User: What chemical problem does this site pose for an antibody?

Advisor: The target is a carrier domain-containing protein from Actinomycetes. Its site, built from helices and loops, mixes greasy side chains with charged ones. A binder has to cover nonpolar surface while leaving the neighboring charges access to water or a polar partner. All structures and outcomes here are computed, and none comes from an experimental measurement.

User: Here is the target: MVSGPTELEHVLTRLEILLNDVWDQRPAGAATSATAPLVSLGVDSLTLALLLDKVGREFHIDWTADTPPGAASSLRSIADLVLRRDGGGATAAEA

And here is the starting antibody Fv: VH: QVQLKQSGPGLVQPSQSLSITCTVSGFSSTNLFDHWVRQSPGKGLEWLGVILGEGFTAYNTPFTSRLSINKDNSKSQVFFKMNSLQSNDTAIYYCARNDEIGSLAAGYWGQGTLVTVSA VL: DILLTQSPVILSVSPGERVSFSCRASQSISEFLHWYQQRTNGSPRLLIKYADELESGIPSRFSGSGSGTDFTLSINSVESEDIADYYCQQTNRFPFTFGAGTKLELK

The two are predicted to dock like this:
């Protein structure tokens, strides 16, 4: 059974909170687009790495088993990955 | 098994630069974090910065203008350079590497390089 | 910057006793707290990661607990090889920070 919109909304809300915790120099008025690549929002690779550490801990994702998301990823693509690993459906092609 | 070996001790005069090479042996991955930490009587353990992959770096704020961390994955080497040293930069300098991808806990440490900056 | 306050500064115990080390964060760091051991003339050695996860190769007499702002490292039966300084580190946000350390010594 696939996750409903409420589960996706919950994961996205958690991801934004975690990003805000690590994104020390967030530009004022920065858009909160869930589908834009994080690099295009101004998230550098080290901020992303810290976010992924927190995501892996919260959602029990073992990044050593898969290639971690890169800076071209969005909050939405990371949320989709989380839903596959944390109780949603999964494909082997997603990391 | 991962091992980190650092270049030897240094005596540095004020305003000069410090360079340390950290050579990593054993299993290696380009997605690992290489941290630099120093230890001094006045400040204890102090995180200086990190390099990820082929060159993404973050530096602790007091060091952003004078610290440079670089990496050559083909040689398994990480390079630390700090300019404009003063006497309060006297410390043991360590390179360290995270224990797994996606973790920032430093599971592997170099032996340390004692750096003395003359007063 | 997040301040980590370790207490006490020195712990003096007899072999076989249980000992606990305290680390308090100036703000919540969730579980992003790690413990290191440093013996005289040695490099830091990771003991516990993420507050309570024992690192591979570390004796089971070591354990960690806590979350948020209050964290504890424990040794349930101190051995002579445990004489060292012990440091906590947070990786919740940049810059990463360490506590000032607690020295363990034997009576």
């Amino acid at each position: 059974m696939v996750s409903g919109p409420t589960e996706l909304e919950h994961v996205l809300t958690r991801l934004e909170i975690l990003l805000n915790d690590v994104w020390d120099q967030r530009p004022a008025g920065a858009a909160t687009s869930a589908t834009a690549p994080l690099v295009s929002l101004g998230v550098d690779s080290l901020t992303l790495a810290l976010l992924l550490d927190k995501v892996g801990r919260e959602f029990h994702i073992d990044w050593t088993a898969d290639t971690p998301p890169g800076a071209a990823s969005s909050l939405r693509s990371i949320a989709d990955l989380v839903l596959r690993r944390d109780g949603g459906g999964a494909t082997a092609a997603e990391a | 098994q991962v091992q980190l070996k650092q270049s030897g001790p240094g005596l540095v005069q004020p305003s000069q630069s410090l360079s340390i090479t950290c050579t990593v042996s054993g299993f290696s991955s380009t997605n690992l974090f290489d941290h630099w930490v120093r230890q001094s009587p006045g400040k204890g353990l102090e995180w200086l910065g990190v390099i990820l992959g082929e060159g993404f770096t973050a530096y602790n704020t007091p060091f952003t203008s004078r610290l440079s961390i670089n990496k050559d994955n083909s040689k398994s080497q990480v390079f630390f350079k700090m300019n404009s040293l003063q006497s309060n930069d006297t410390a043991i300098y360590y390179c360290a590497r995270n224990d797994e991808i996606g973790s920032l806990a430093a599971g592997y440490w170099g032996q340390g390089t004692l750096v003395t900056v003359s007063a | 910057d997040i301040l980590l306050t370790q207490s006490p500064v020195i712990l003096s115990v007899s072999p076989g006793e249980r000992v606990s080390f305290s680390c308090r964060a100036s703000q919540s760091i969730s579980e992003f707290l790690h413990w290191y051991q440093q013996r005289t003339n040695g490099s830091p050695r990771l003991l516990i990661k993420y507050a309570d996860e024992l690192e591979s190769g570390i004796p089971s007499r070591f354990s960690g607990s806590g979350s948020g702002t209050d964290f504890t490292l424990s040794i349930n039966s101190v051995e002579s090889e445990d004489i060292a300084d012990y440091y906590c580190q947070q990786t919740n946000r940049f810059p990463f920070t360490f506590g000032a350390g607690t020295k363990l010594e034997l009576k």

Advisor: Numbering runs sequentially along each chain, with no antibody scheme. Binder residues carry VH or VL, and all others belong to the target. The starting design, our initial running best, has no reliably predicted pose.

User: Would VL R93K with VL F96W make the binder better?

Advisor: Probably not; the prediction is worse. Both substitutions lie in CDR-L3, one keeping a positive charge and the other enlarging an aromatic ring. Neither design docks convincingly, so contacts cannot explain the decline.

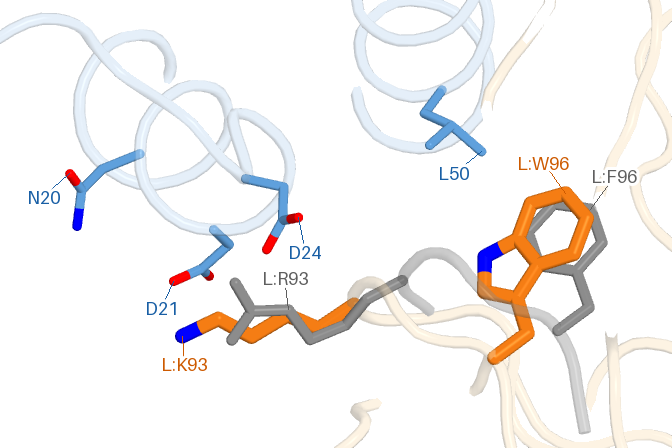
VL R93K and F96W near target Asn20, Asp21, Asp24 and Leu50, with old side chains gray, new ones orange and target residues blue. Only one of the repeated predictions is pictured each time, with dashes for its possible hydrogen bonds; the text follows the consensus of the predictions, so the two can differ.

User: True or false: VL Y50D with VL T91M weakens binding.

Advisor: True, it is predicted to weaken. CDR-L2 trades a ring for a carboxylate, and CDR-L3 gains a longer, nonpolar side chain. The pose is still uncertain, so the cause is too, and the start remains the running best.

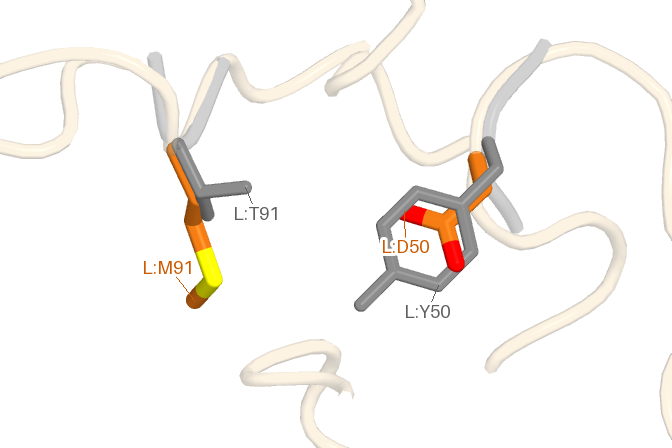
VL Y50D and T91M, with the old binder laid onto the new pose and no target residue near enough to draw.

User: I only have budget for variants that improve binding. Does VH F56K with VH A58G qualify?

Advisor: It qualifies; predicted binding rises sharply, and a credible pose appears. In CDR-H2, VH Lys56 rests against Ser45, while VH Gly58 only grazes Leu46. Removing a ring and a methyl group may let the loop settle here, and lysine may suit an acidic target, but this variant cannot separate the two substitutions. Both carry forward into the new running best.

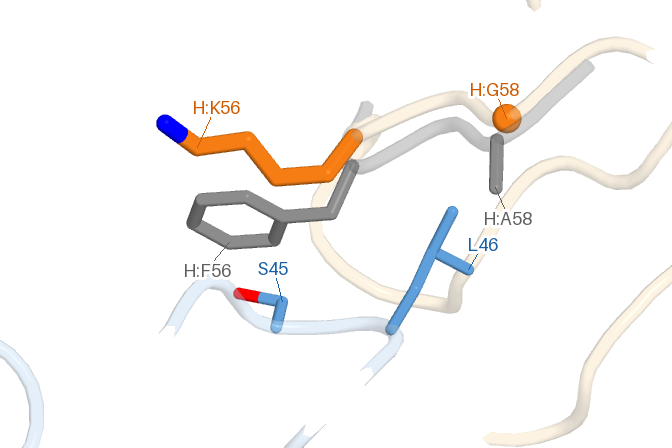
VH F56K and A58G beside target Ser45 and Leu46.

User: Would VH F33W with VH E54S improve on that?

Advisor: Probably not; it looks worse in the model. VH Trp33 in CDR-H1 lies against Ala49, as the phenylalanine does, but VH Ser54 in CDR-H2 loses the glutamate's hydrogen bond to Ser45. The pose shifts: VH Leu52 and VH Lys56 also leave Ser45, while VL Arg93 gains a hydrogen bond to the Asn20 backbone. A loosened hold around Ser45 is a plausible cause, though either substitution could be responsible.

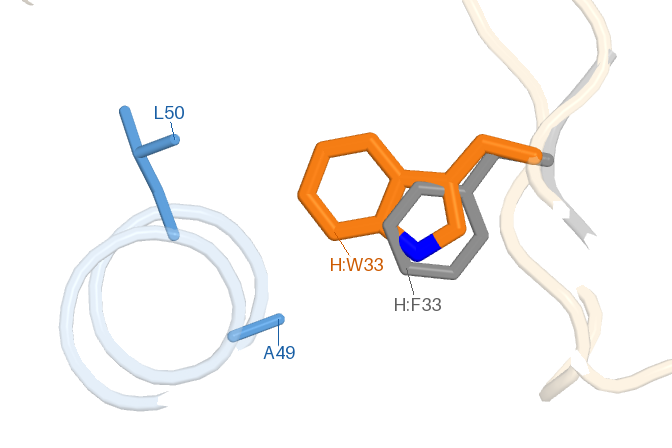
VH F33W near target Ala49 and Leu50, with the old binder laid onto the new pose.

User: True or false: VL Y50T makes this a weaker binder.

Advisor: True, and the predicted loss is large. VL Tyr50 in CDR-L2 hydrogen-bonds to Asp53 and lies against both Asp53 and Arg57. With threonine, there is no longer a trustworthy pose. Threonine keeps a hydroxyl, so the tyrosine's reach and broad ring seem to be what matter.

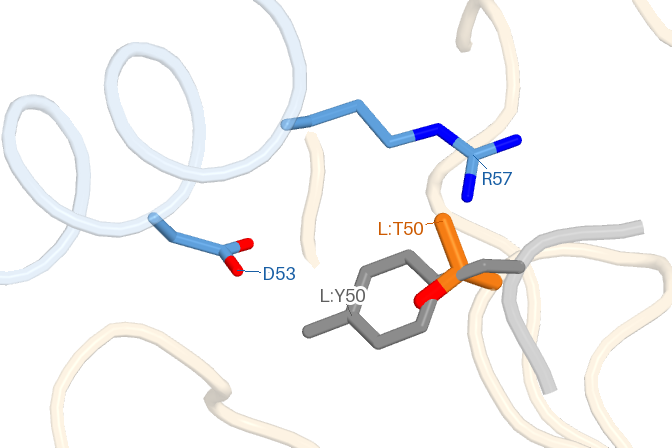
VL Y50T with target Asp53 and Arg57.

User: Does VH G102F earn a place in my budget?

Advisor: It does; computed binding goes up. VH Gly102 in CDR-H3 only brushes Asp53 and Trp63, whereas phenylalanine presses against Leu52 and Trp63. It probably covers a hydrophobic patch that glycine, having no side chain, leaves open. This variant becomes the running best.

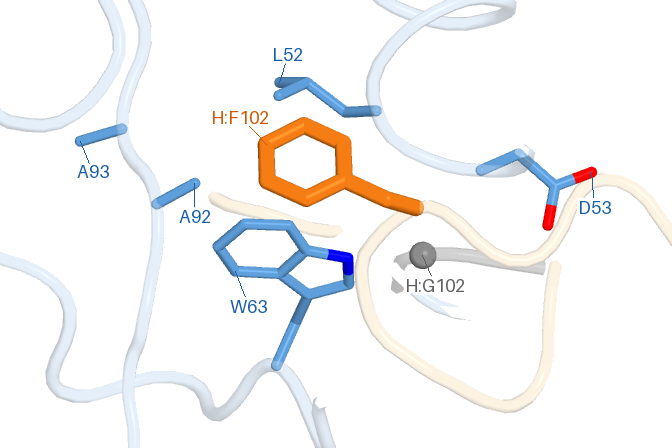
VH G102F among target Leu52, Asp53, Trp63, Ala92 and Ala93.

User: Would VH L104F make the binder better?

Advisor: Probably, yes; the prediction improves. VH Leu104, also in CDR-H3, touches Leu50 and Asp53. Phenylalanine keeps both and adds Ala49, suggesting that a flat ring covers this helix more fully. Elsewhere, VH Lys56 gains contact with Asp44 and Leu46, while VH Val50 loses Leu46. The substitution joins the running best.

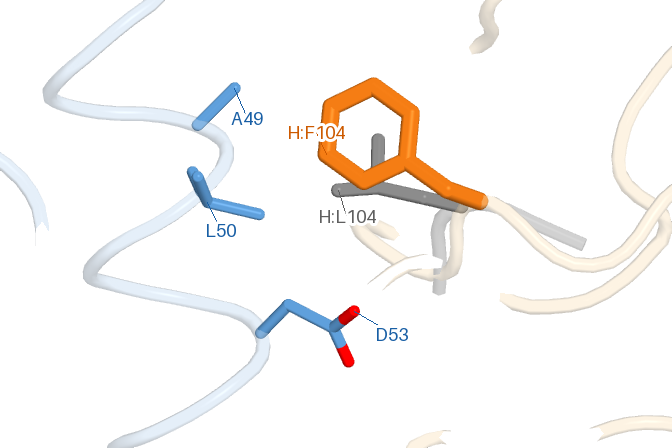
VH L104F against target Ala49, Leu50 and Asp53.

User: True or false: VL R93H weakens binding.

Advisor: False; predicted binding barely shifts. VL Arg93 in CDR-L3 forms salt bridges with Asp21 and Asp24 and a hydrogen bond to the Asp21 backbone. Histidine merely skims Asp21 and Leu50. Those charge pairs may gain little over interacting with water. The running best keeps its arginine.

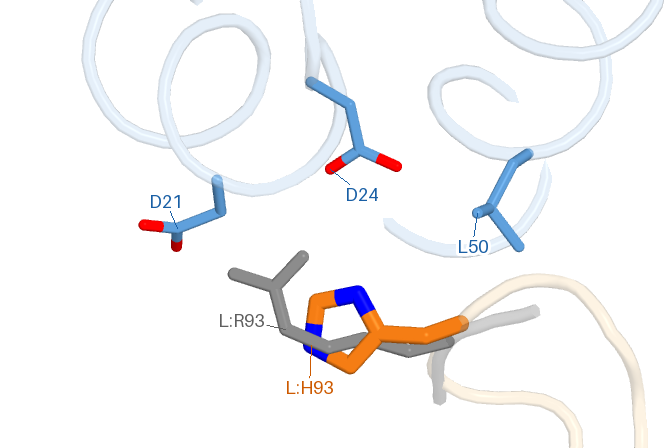
VL R93H near target Asp21, Asp24 and Leu50.

User: Is VH F33I with VH F102Y worth my budget?

Advisor: No; predicted binding is flat. VH Ile33 gives up the phenylalanine's contact with Ala49, while VH Tyr102 keeps Leu52 and Trp63 and adds Ala49. VH Leu52 also reaches Ala49, and the VH Ile101 backbone hydrogen-bonds to Thr64. Gains and losses may cancel, and neither substitution is kept.

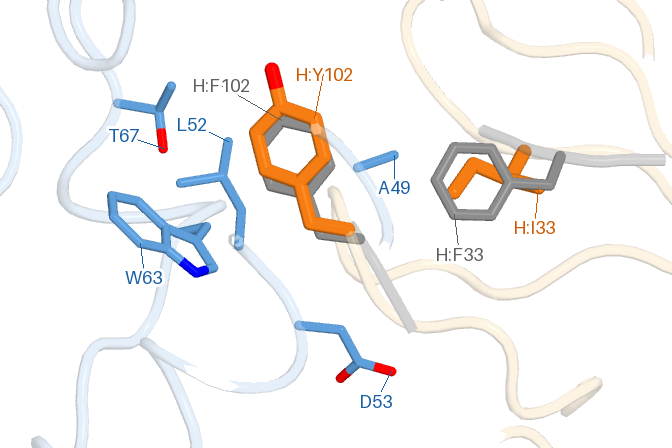
VH F102Y and F33I with target Ala49, Leu52, Asp53, Trp63 and Thr67.

User: Would VH F33I with VL E53K help?

Advisor: Probably not; it looks unchanged in the model. VH Ile33 again makes no lasting contact. In CDR-L2, the salt bridge from VL Glu53 to Arg57 gives way to a lysine near that same positive charge. The contacts suggest a penalty that does not appear, perhaps because these flexible side chains stay well hydrated.

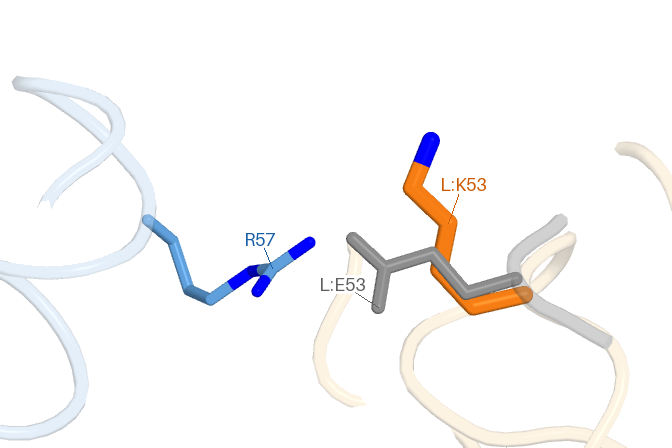
VL E53K beside target Arg57.

User: True or false: VH L52V makes binding weaker.

Advisor: False; the computed binding is about the same. VH Leu52 in CDR-H2 touches Ser45 and Leu46, and the shorter valine retains only Leu46. Its contact with Ser45 appears dispensable, at least when lost alone.

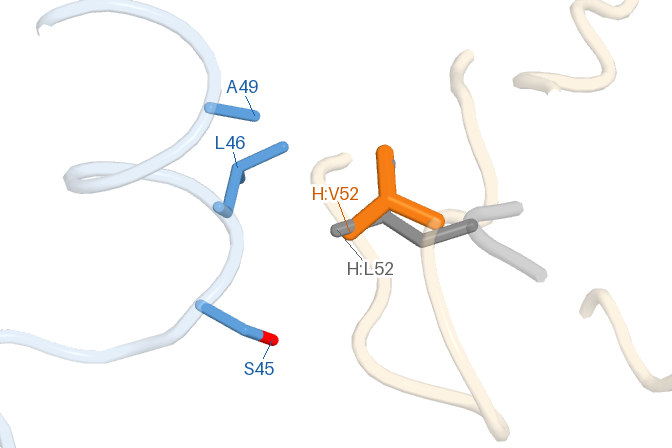
VH L52V near target Ser45, Leu46 and Ala49.

User: Does VH S103A qualify for my budget?

Advisor: It doesn't; the prediction stays level. Serine and alanine both make only glancing contact with Asp53 from this CDR-H3 position, so the hydroxyl seems to contribute little.

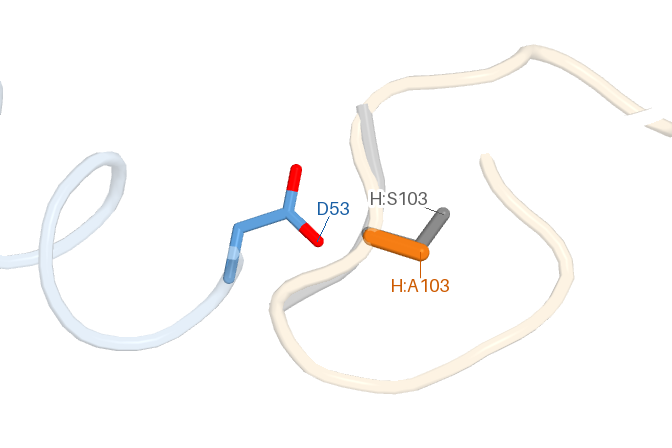
VH S103A beside target Asp53.

User: Would VH S103D with VH F104T make the binder better?

Advisor: Probably not; it is predicted to be far worse. VH Asp103 puts a negative charge close to Asp53, which the serine hardly touches. VH Thr104 contacts and hydrogen-bonds to Asp53 but loses the ring's hold on Ala49 and Leu50. New contacts from VH Phe102 to Ala49 and VL Phe96 to Leu50 do not make up for it. Repulsion and lost nonpolar coverage are both plausible causes, and their shares are unknown.

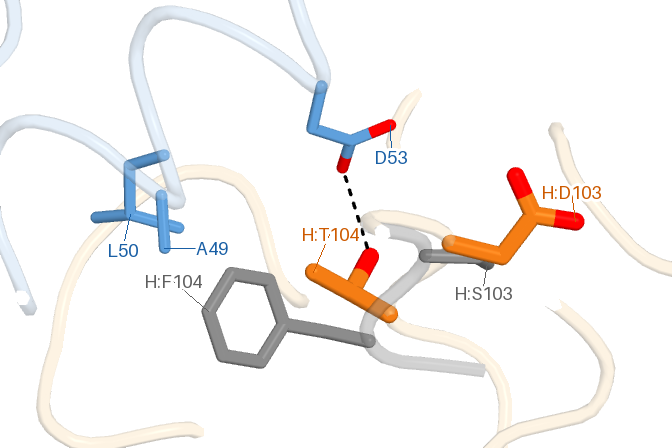
VH F104T and S103D with target Ala49, Leu50 and Asp53.

User: True or false: VH F104Y weakens binding.

Advisor: False; it is expected to bind about as well. Tyrosine keeps the ring against Ala49 and Leu50 and hydrogen-bonds to the Leu46 backbone, but no longer leans on Asp53. The new bond may only repay that loss and the cost of stripping water from the hydroxyl. VH Phe104 stays.

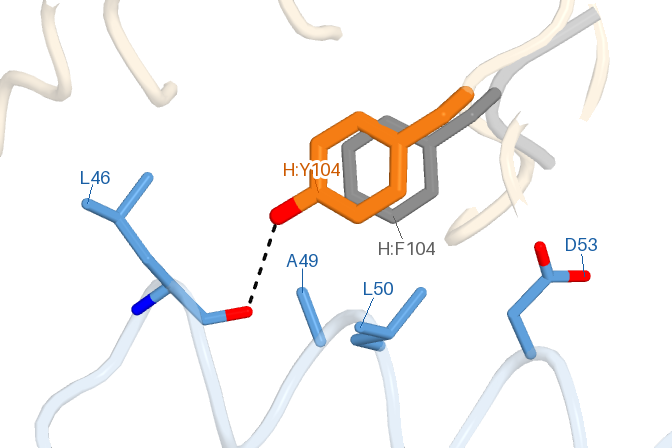
VH F104Y among target Leu46, Ala49, Leu50 and Asp53.

User: Should my budget cover VH G58A with VH I101P?

Advisor: No; modelled binding is flat. VH Ala58 makes fuller contact with Leu46 than glycine does, and VH Pro101 in CDR-H3 sits on Trp63 and Thr64, just as isoleucine does. VL Phe96 gains Leu50, while VH Lys56 slips off Asp44. Tolerating the original alanine hints that VH Lys56 mattered more in the earlier pair, though the accompanying proline leaves this unproven.

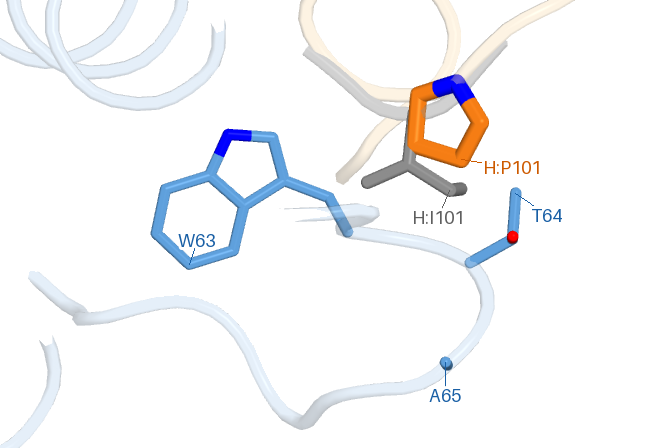
VH I101P with target Trp63, Thr64 and Ala65.

User: Would VH F102V be an improvement?

Advisor: Probably not; the prediction is essentially unchanged. Valine keeps the phenylalanine's contacts with Leu52 and Trp63 and also touches Asp53. The earlier gain over glycine therefore seems to come from nonpolar contact, with no need for an aromatic ring.

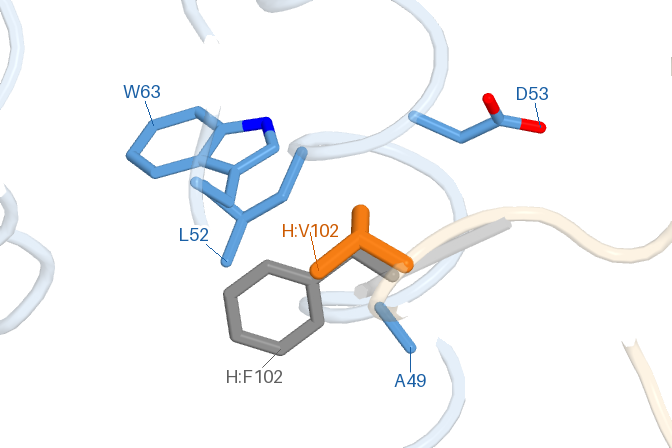
VH F102V among target Ala49, Leu52, Asp53 and Trp63.

User: Which design is best overall?

Advisor: The one carrying VH F56K, A58G, G102F and L104F, with VL unchanged. It has a confidently modelled interface and is predicted to bind far better than the start.

Its sequence is: VH: QVQLKQSGPGLVQPSQSLSITCTVSGFSSTNLFDHWVRQSPGKGLEWLGVILGEGKTGYNTPFTSRLSINKDNSKSQVFFKMNSLQSNDTAIYYCARNDEIFSFAAGYWGQGTLVTVSA VL: DILLTQSPVILSVSPGERVSFSCRASQSISEFLHWYQQRTNGSPRLLIKYADELESGIPSRFSGSGSGTDFTLSINSVESEDIADYYCQQTNRFPFTFGAGTKLELK

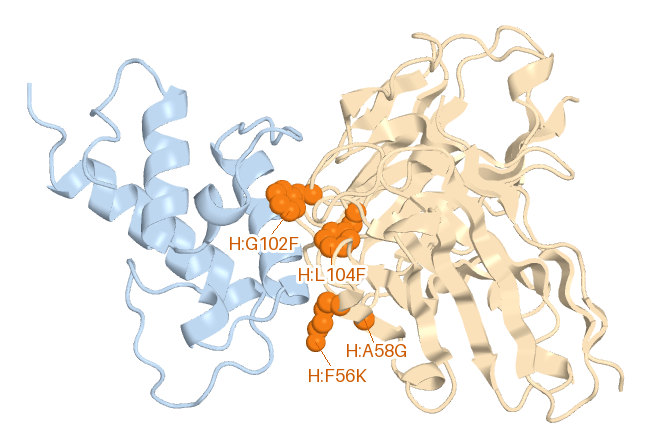
The whole final complex, with the target pale blue, the binder pale orange and side chains that differ from the start as orange spheres.

User: So what does this target want from a binder?

Advisor: The predictions favor nonpolar coverage from CDR-H3. VH position 104 does best with a ring, phenylalanine or tyrosine, over Ala49 and Leu50. VH position 102 needs a side chain against Leu52 and Trp63, and valine serves about as well as phenylalanine. They also favor keeping VL Tyr50 against Asp53 and Arg57. In CDR-H2, the favored arrangement has VH Lys56 forming a salt bridge with Asp44 and VH Glu54 hydrogen-bonding to Ser45, although neither position is varied alone.

VL Phe32 lies against Asp53, Lys54 and Arg57, VL Phe94 covers Leu46 and Leu50, VL Asn92 hydrogen-bonds to Lys54, and VL Glu31 pairs with Arg57, but their importance is untested. The salt bridges from VL Arg93 and VL Glu53 look more expendable, and extra hydrogen bonds do not by themselves raise predicted binding.

The predictions argue against shrinking VL Tyr50, leaving glycine at VH position 102, or combining an acid beside Asp53 at VH position 103 with a small polar residue at VH position 104.